Interface edits to a minibinder against an Algoriphagus lipocalin-like protein

The target is a lipocalin-like domain-containing protein from Algoriphagus, and the sequence used may be just one domain of it. The binder was a 70-residue miniprotein.

Target sequence: MKKQFLLLTILALALYSCEKEDNVPSVFLEGTYHGVLESSEGNPVYSSEITFSRSGNVLIEHFITRANSEVRCLRGYSEGTYSLKGEDFTFSFTSSLGPDPATFDISDGCVPKDQLVSNLNPTNPTQTGTLVLNDSEESFLLEYTCNDMLGGMNNCIGAQIFTKVE

Starting binder: MKKWRLILQIEHDGQLQNVSLDFDTEEDAKEAFKTAAESGVLSTADGSKTLPIEGVNGPPAFLFEVEDDN

Predicted starting complex, target first:
Amino acid sequence: MKKQFLLLTILALALYSCEKEDNVPSVFLEGTYHGVLESSEGNPVYSSEITFSRSGNVLIEHFITRANSEVRCLRGYSEGTYSLKGEDFTFSFTSSLGPDPATFDISDGCVPKDQLVSNLNPTNPTQTGTLVLNDSEESFLLEYTCNDMLGGMNNCIGAQIFTKVE
Amino acid sequence: MKKWRLILQIEHDGQLQNVSLDFDTEEDAKEAFKTAAESGVLSTADGSKTLPIEGVNGPPAFLFEVEDDN
């Protein structure tokens, strides 16, 4: 039966071609990392926590601590998946919740988590940049890709340090 | 002279982009944020440049005072 030999040949080719080559190894993280984005005197403290799982999930939480207060409150959060190939990351978000922009006071807004509203376009947006781990993987430098979409409109944020929470 | 720095995350062409804009007053920065969120248009302080956007991703909207070095 010559068809039996052809079937085995097709199966062997399928096994040979199933492995996907990746020139840059994928990196998986585990844990929560904390970063302070703005803390100058007289201003609120703006901070974030990024939680990674080895299964490829990411949660980003954003917080404000009012000037002259020690009470940190949630501004919102985003959830999705991540990939980290070398130092290049991509976040793909499936959920992003924040305060209702029609009623939110951006200068002083604490919102209970169950009152946050969805702000995402249904296309599951991505965000890219670089993530450079330090020696022990206890901290990283995170820099989002910055595009000058309208010259002079965007100052770019620059790199931000995140440190692992115990 | 002091300025007010608005940092917000917008959705544009299927991507989230972090944007940092400086305004002369807190009120101008708040109005720019509200216009971006409600009307889908991000504008510079003098209105000379505009960007249509798909939306504003809630936080990380940050607003703080900075010293104008120029």

The site spanned target strands carrying Leu37, Tyr46, His62, Phe93 and Gln127, and loops around Pro99 to Ser107, Asn119 to Pro125 and Leu150 to Ile157. All structures and binding effects described here were computed, not measured in a laboratory.

The first mutant combined binder edits Leu16→Tyr and Phe64→Met, and predicted affinity was essentially unchanged. Tyr16 lay against target Phe93, Pro125 and Gln127 as leucine had, while Met64 kept the ring's contacts with target Glu38, Asn43 and Tyr46. Both positions seemed tolerant of other large side chains. The starting design remained the current lead.

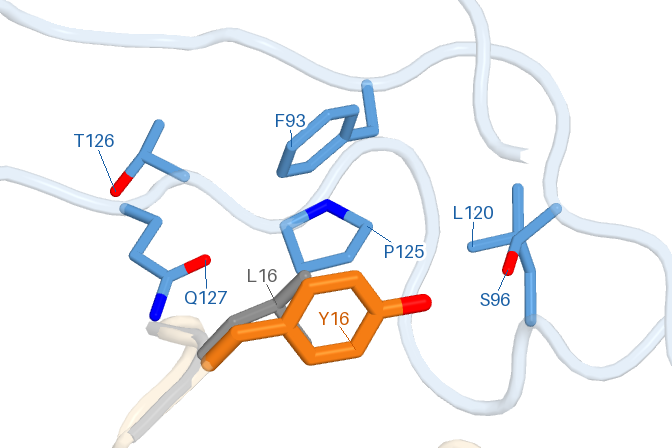
Leu16→Tyr near target Phe93, Pro125 and Gln127, with the old side chain gray, the new one orange and target residues blue. The close-ups each come from a single predicted structure, whose polar contacts are dashed; a bond that most other predictions lack is treated as absent in the text.

Phe62→His, in the binder's last strand, was predicted to bind more tightly and became the current lead. Both rings rested against target Leu37 and Tyr46, so the contacts did not explain the gain. A smaller, more polar ring may suit a spot close to target Arg75.

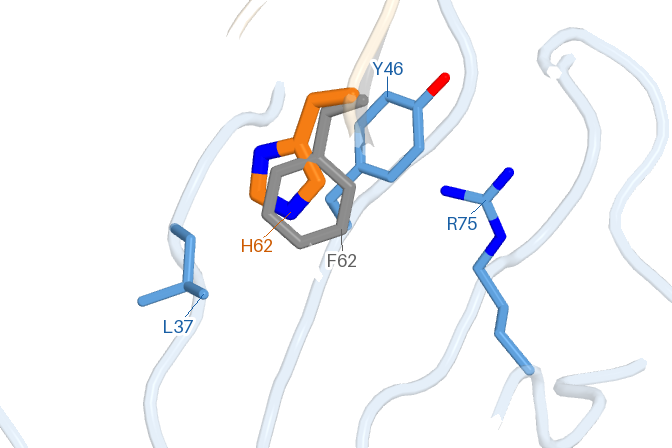
Phe62→His beside target Leu37, Tyr46 and Arg75.

With Asp22→Gln and Lys30→Arg, predicted affinity decreased. Strand position 22 only grazed target Asn155 either way. On the helix, Arg30 preserved lysine's salt bridge to target Asp105 and contact with Ile106, but not its hydrogen bond to Ser107. Binder Phe33 also left target Phe104, suggesting that matching the charge was not enough. Neither edit was kept.

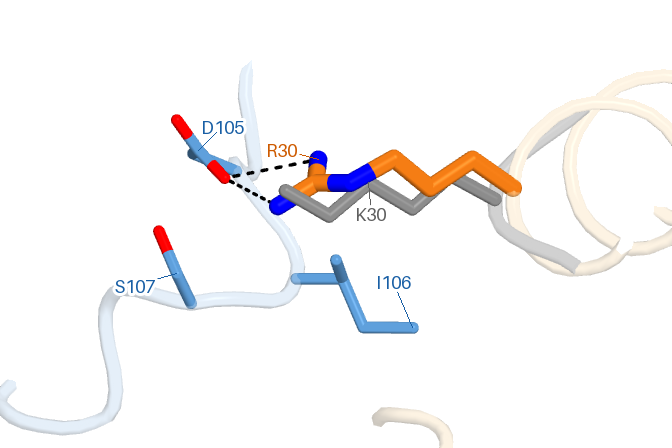
Lys30→Arg beside target Asp105, Ile106 and Ser107.

The Thr50→Leu mutant was predicted to bind more weakly and was dropped. Neither side chain steadily touched the target, although binder His62 lost contact with target Leu37. Any effect was probably indirect, perhaps because threonine favors a strand more than leucine does.

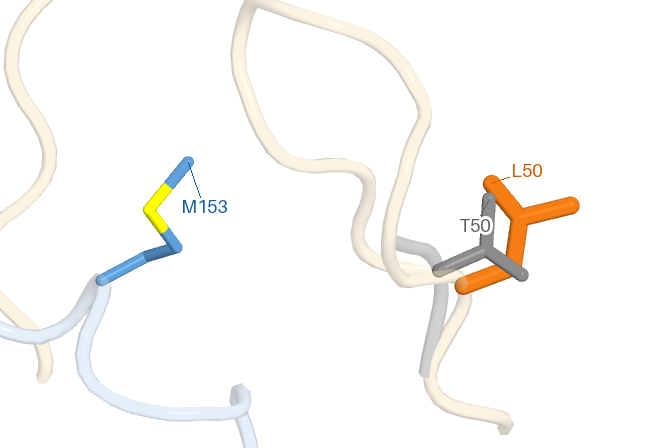
Thr50→Leu with target Met153.

Lys30→Tyr together with Glu65→Thr lowered predicted affinity. Tyr30 hydrogen-bonded to the backbone of target Phe104 but gave up the Asp105 salt bridge and the Ser107 bond. In the last strand, Thr65 lost the backbone hydrogen bond to target Asn43. Either loss could have mattered, and both original residues stayed.

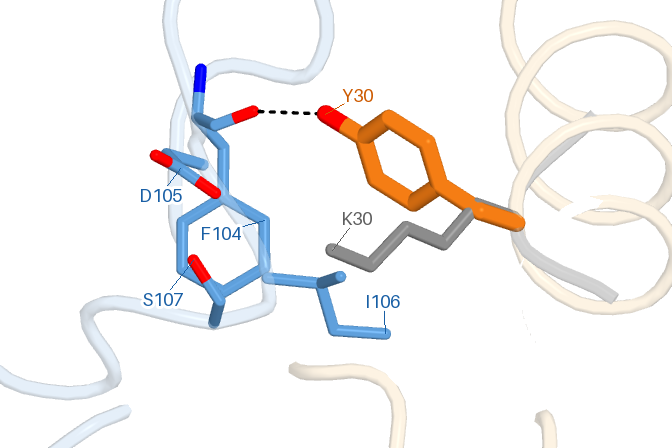
Lys30→Tyr beside target Phe104, Asp105, Ile106 and Ser107.

The mutant carrying Leu21→Phe and Glu26→Asp was predicted to bind more weakly. Leu21 had touched target Met153, and the ring also reached Leu150 and Asn154, but neighboring binder Ser20 lost its backbone bond to Asn154. The shorter Asp26 lost a faint contact with target Ser107. Extra bulk may have disturbed the strand pairing, and the pair was discarded.

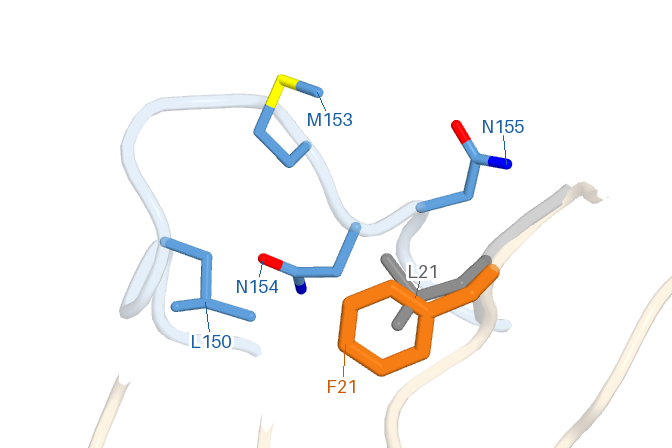
Leu21→Phe beside target Leu150, Met153 and Asn154.

Predicted affinity fell with Gln17→Val and Ser20→Leu, both in the binder's second strand. Valine hardly reached target Asn147, which glutamine had leaned on. Leu20 added side-chain contact with target Asn155 and Ile157, but retained only part of serine's hydrogen bonding to Asn155. The added nonpolar surface apparently did not compensate, so the current lead stood.

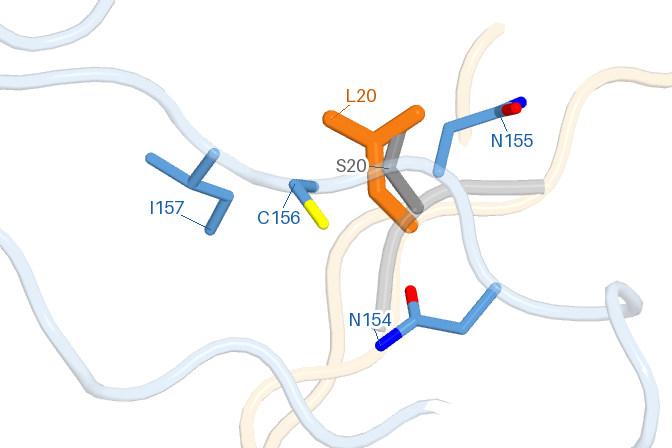
Ser20→Leu beside target Asn154, Asn155 and Ile157.

Combining Asn18→Thr with Gly55→Phe gave a mutant predicted to bind more weakly. Thr18 still touched target Ile157 but lost the hydrogen bond to Gln127, plausibly for lack of reach. Strand residue Phe55 gained a backbone bond to target Asn119, while nearby binder Asn57 exchanged its bond to target Ser96 for one to Gly98. Neither edit was adopted.

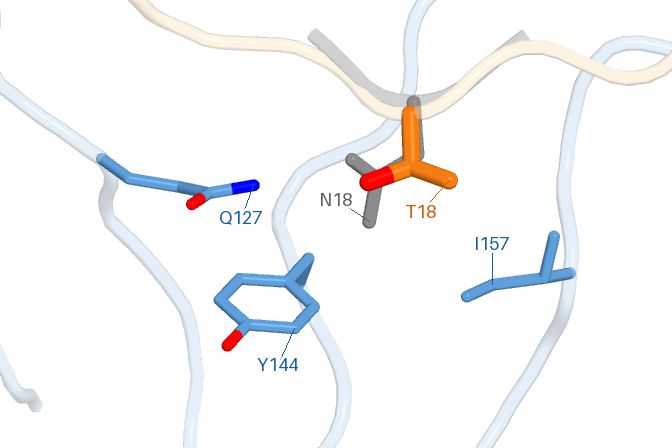
Asn18→Thr beside target Gln127, Tyr144 and Ile157.

Gly14→Ser and Asp22→Ser decreased predicted affinity and were set aside. Loop residue 14 kept its backbone bond to target Thr126, and position 22 lost only a marginal contact. Elsewhere, binder Asn18 and Lys30 lost their hydrogen bonds to target Gln127 and Ser107, despite a new salt bridge from binder Arg5 to target Glu38. The turn may favor glycine's flexibility, though the cause was not isolated.

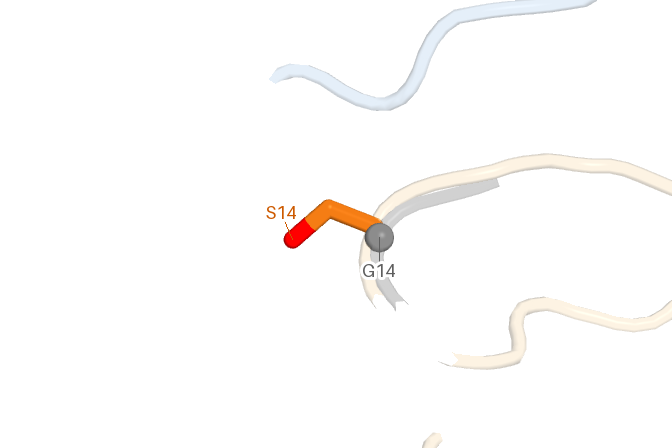
Gly14→Ser, with no target residue close enough to draw.

Leu16→Ile with Pro60→Phe increased predicted affinity, and this mutant became the current lead. Ile16 reproduced leucine's contacts, and its branched side chain suits a strand. In the loop, Pro60 had touched only target His62, whereas phenylalanine also reached Leu37. Binder Asn18 additionally met target Tyr144. Better nonpolar coverage was a plausible reason, but neither edit was tested alone.

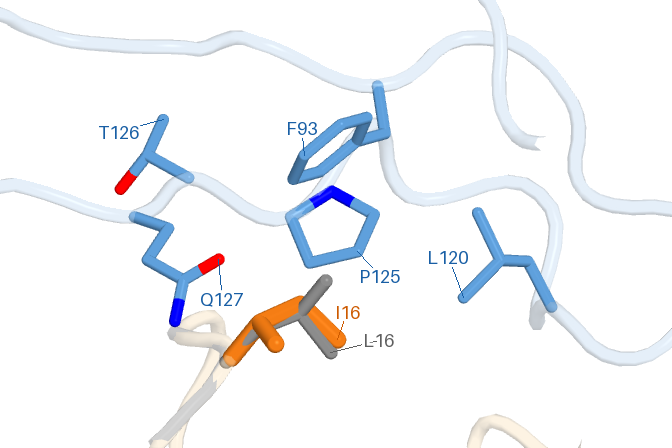
Leu16→Ile beside target Phe93, Pro125 and Gln127.

The Glu11→Asp and Glu26→Tyr mutant was predicted to bind more weakly. From the first strand, Glu11 had hydrogen-bonded to target Asn121 and Thr123 and lain against Pro125. Aspartate, one carbon shorter, touched only Pro122. Tyr26 gained hydrogen bonds to target Asp105 and the Ile106 backbone, but these apparently did not make up the loss. Both glutamates stayed.

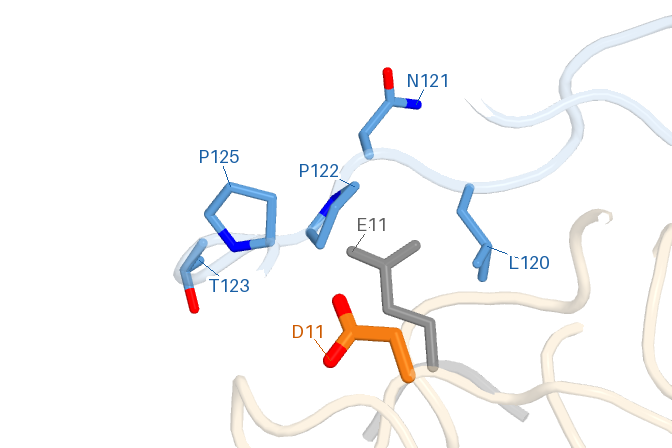
Glu11→Asp beside target Asn121, Pro122, Thr123 and Pro125.

With Lys49→Phe and Val56→His, predicted affinity decreased sharply. Loop residue Phe49 added target Gly151 to lysine's contact with Leu150, and strand residue His56 pressed against target Asn119, which valine had only brushed. Binder Ile10, Glu11 and Pro59 each lost a contact. Crowding was possible, but the contacts did not explain so large a drop. The pair was rejected.

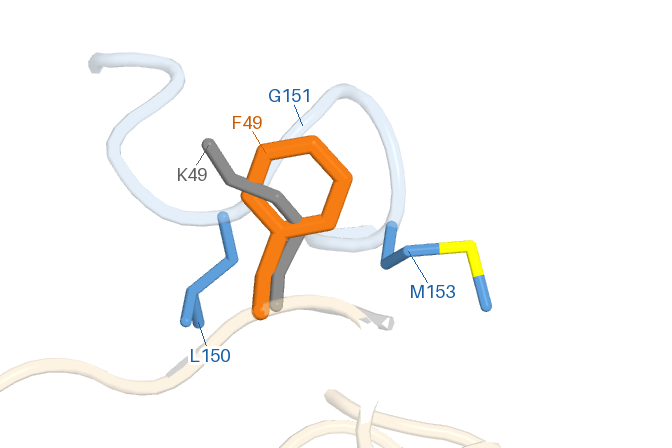
Lys49→Phe beside target Leu150, Gly151 and Met153.

Glu38→Asp, alone on the binder helix, was predicted to bind more weakly and was not kept. Glutamate had skimmed target Pro101 and Ala102, while aspartate made no steady contact. Binder Glu11 and Gln17 also lost hydrogen bonds. Shorter reach or aspartate's poorer fit in helices could have been responsible.

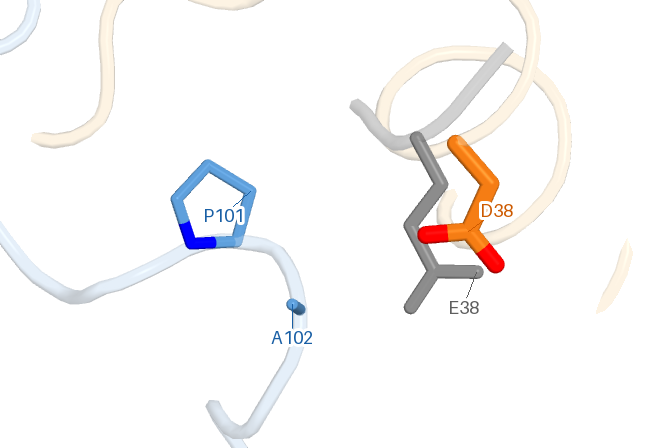
Glu38→Asp near target Pro101 and Ala102.

Val56→Ile left predicted affinity about the same. Both branched side chains scarcely reached target Asn119, and a new hydrogen bond from binder Asn57 to target Ser78 brought no evident benefit. Valine was retained.

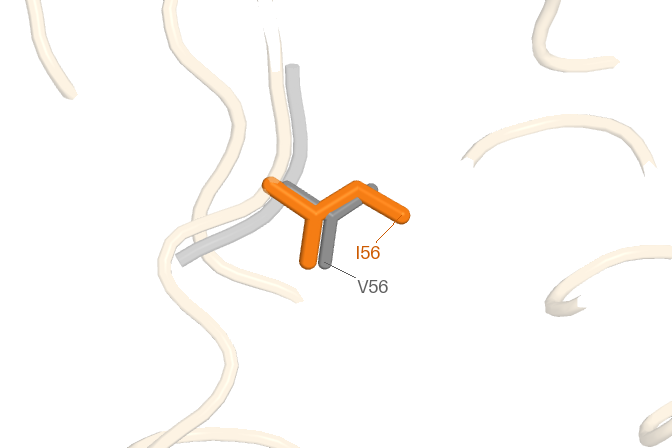
Val56→Ile, with no target residue near enough to show.

Predicted affinity decreased with Leu51→Phe. This strand position had touched target Met149, and the ring added Leu150. However, binder His12 lost Met149, Gly58 lost its backbone bond to target Asn119, and Pro59 left target His62. The larger side chain may have shifted the binder on the site, and leucine stayed.

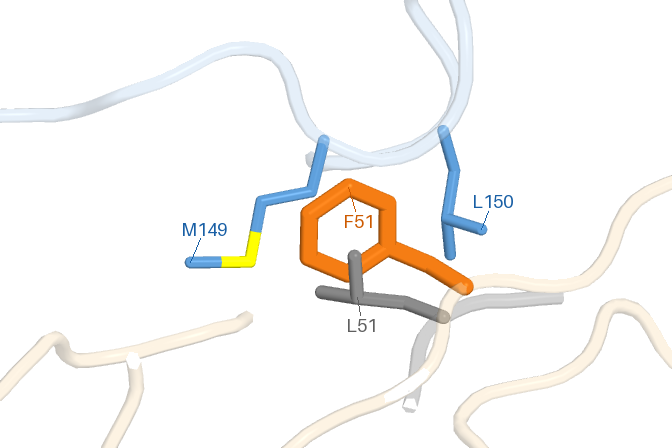
Leu51→Phe beside target Met149 and Leu150.

The mutant with Gly55→Ala and Gly58→Ile was predicted to bind more tightly and became the current lead. Ala55 touched target Leu120, where glycine had made no steady contact. Loop residue Ile58 kept the backbone bond to target Asn119 and settled against Pro99, Pro101 and Phe104. Some contacts with target Met149 and Asn147 disappeared. Covering nonpolar patches and stiffening the backbone could both have helped, although the edits' shares were unknown.

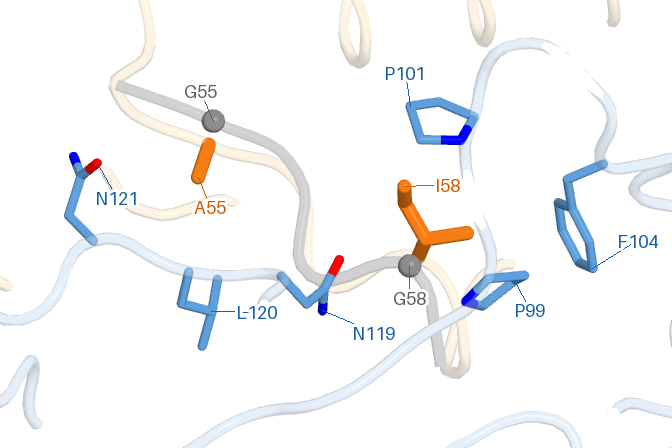
Gly58→Ile and Gly55→Ala beside target Pro99, Pro101, Phe104, Asn119 and Leu120.

Ala61→Val and Phe64→Leu made no clear difference to predicted affinity. Val61 kept alanine's backbone bond to target Arg75 and contact with Ile106. Leu64 kept target Glu38 and Asn43 and added Tyr46. These largely equivalent contacts fit the result, and neither edit was carried forward.

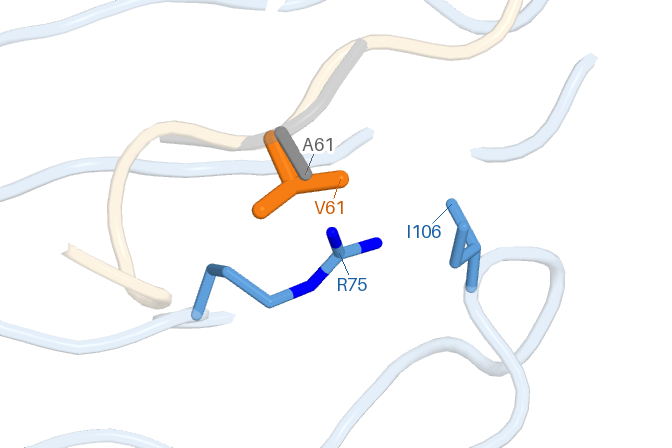
Ala61→Val beside target Arg75 and Ile106.

The best design overall carried Leu16→Ile, Gly55→Ala, Gly58→Ile, Pro60→Phe and Phe62→His. It was predicted to bind far more tightly than the start, with a confidently modelled interface.

Final binder: MKKWRLILQIEHDGQIQNVSLDFDTEEDAKEAFKTAAESGVLSTADGSKTLPIEAVNIPFAHLFEVEDDN

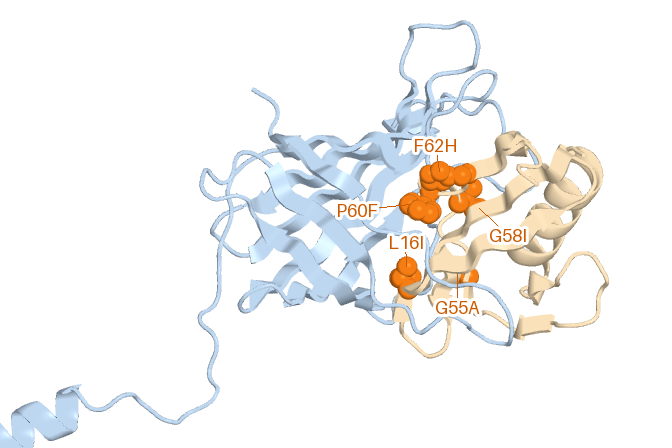
The final complex, with the target pale blue, the binder pale orange and side chains that differ from the start shown as orange spheres.

The predictions favored nonpolar coverage from binder positions 55 to 60: alanine at 55 against target Leu120, isoleucine at 58 against Pro99, Pro101 and Phe104, and phenylalanine at 60 against Leu37 and His62. Histidine at binder position 62, beside target Leu37 and Tyr46, was the only gain traced to a single edit. Binder positions 16, facing target Phe93, and 64, facing target Glu38 and Asn43, accepted several large, mostly nonpolar side chains.

The models also favored keeping the backbone bonds from binder positions 14, 16 and 20 to target Thr126 and Asn154, and from 61, 63 and 65 to target Arg75, Tyr46 and Asn43. Binder Glu11, Asn18 and Lys30 appeared to be the right length for target Asn121, Gln127 and Asp105, though this evidence came from paired edits. The predictions argued against shortening binder Glu11, Asn18 or Glu38, replacing Thr50 with leucine, and placing phenylalanine against the target's Met149 to Met153 loop, where every mutant that did so had lower predicted affinity despite added local contact.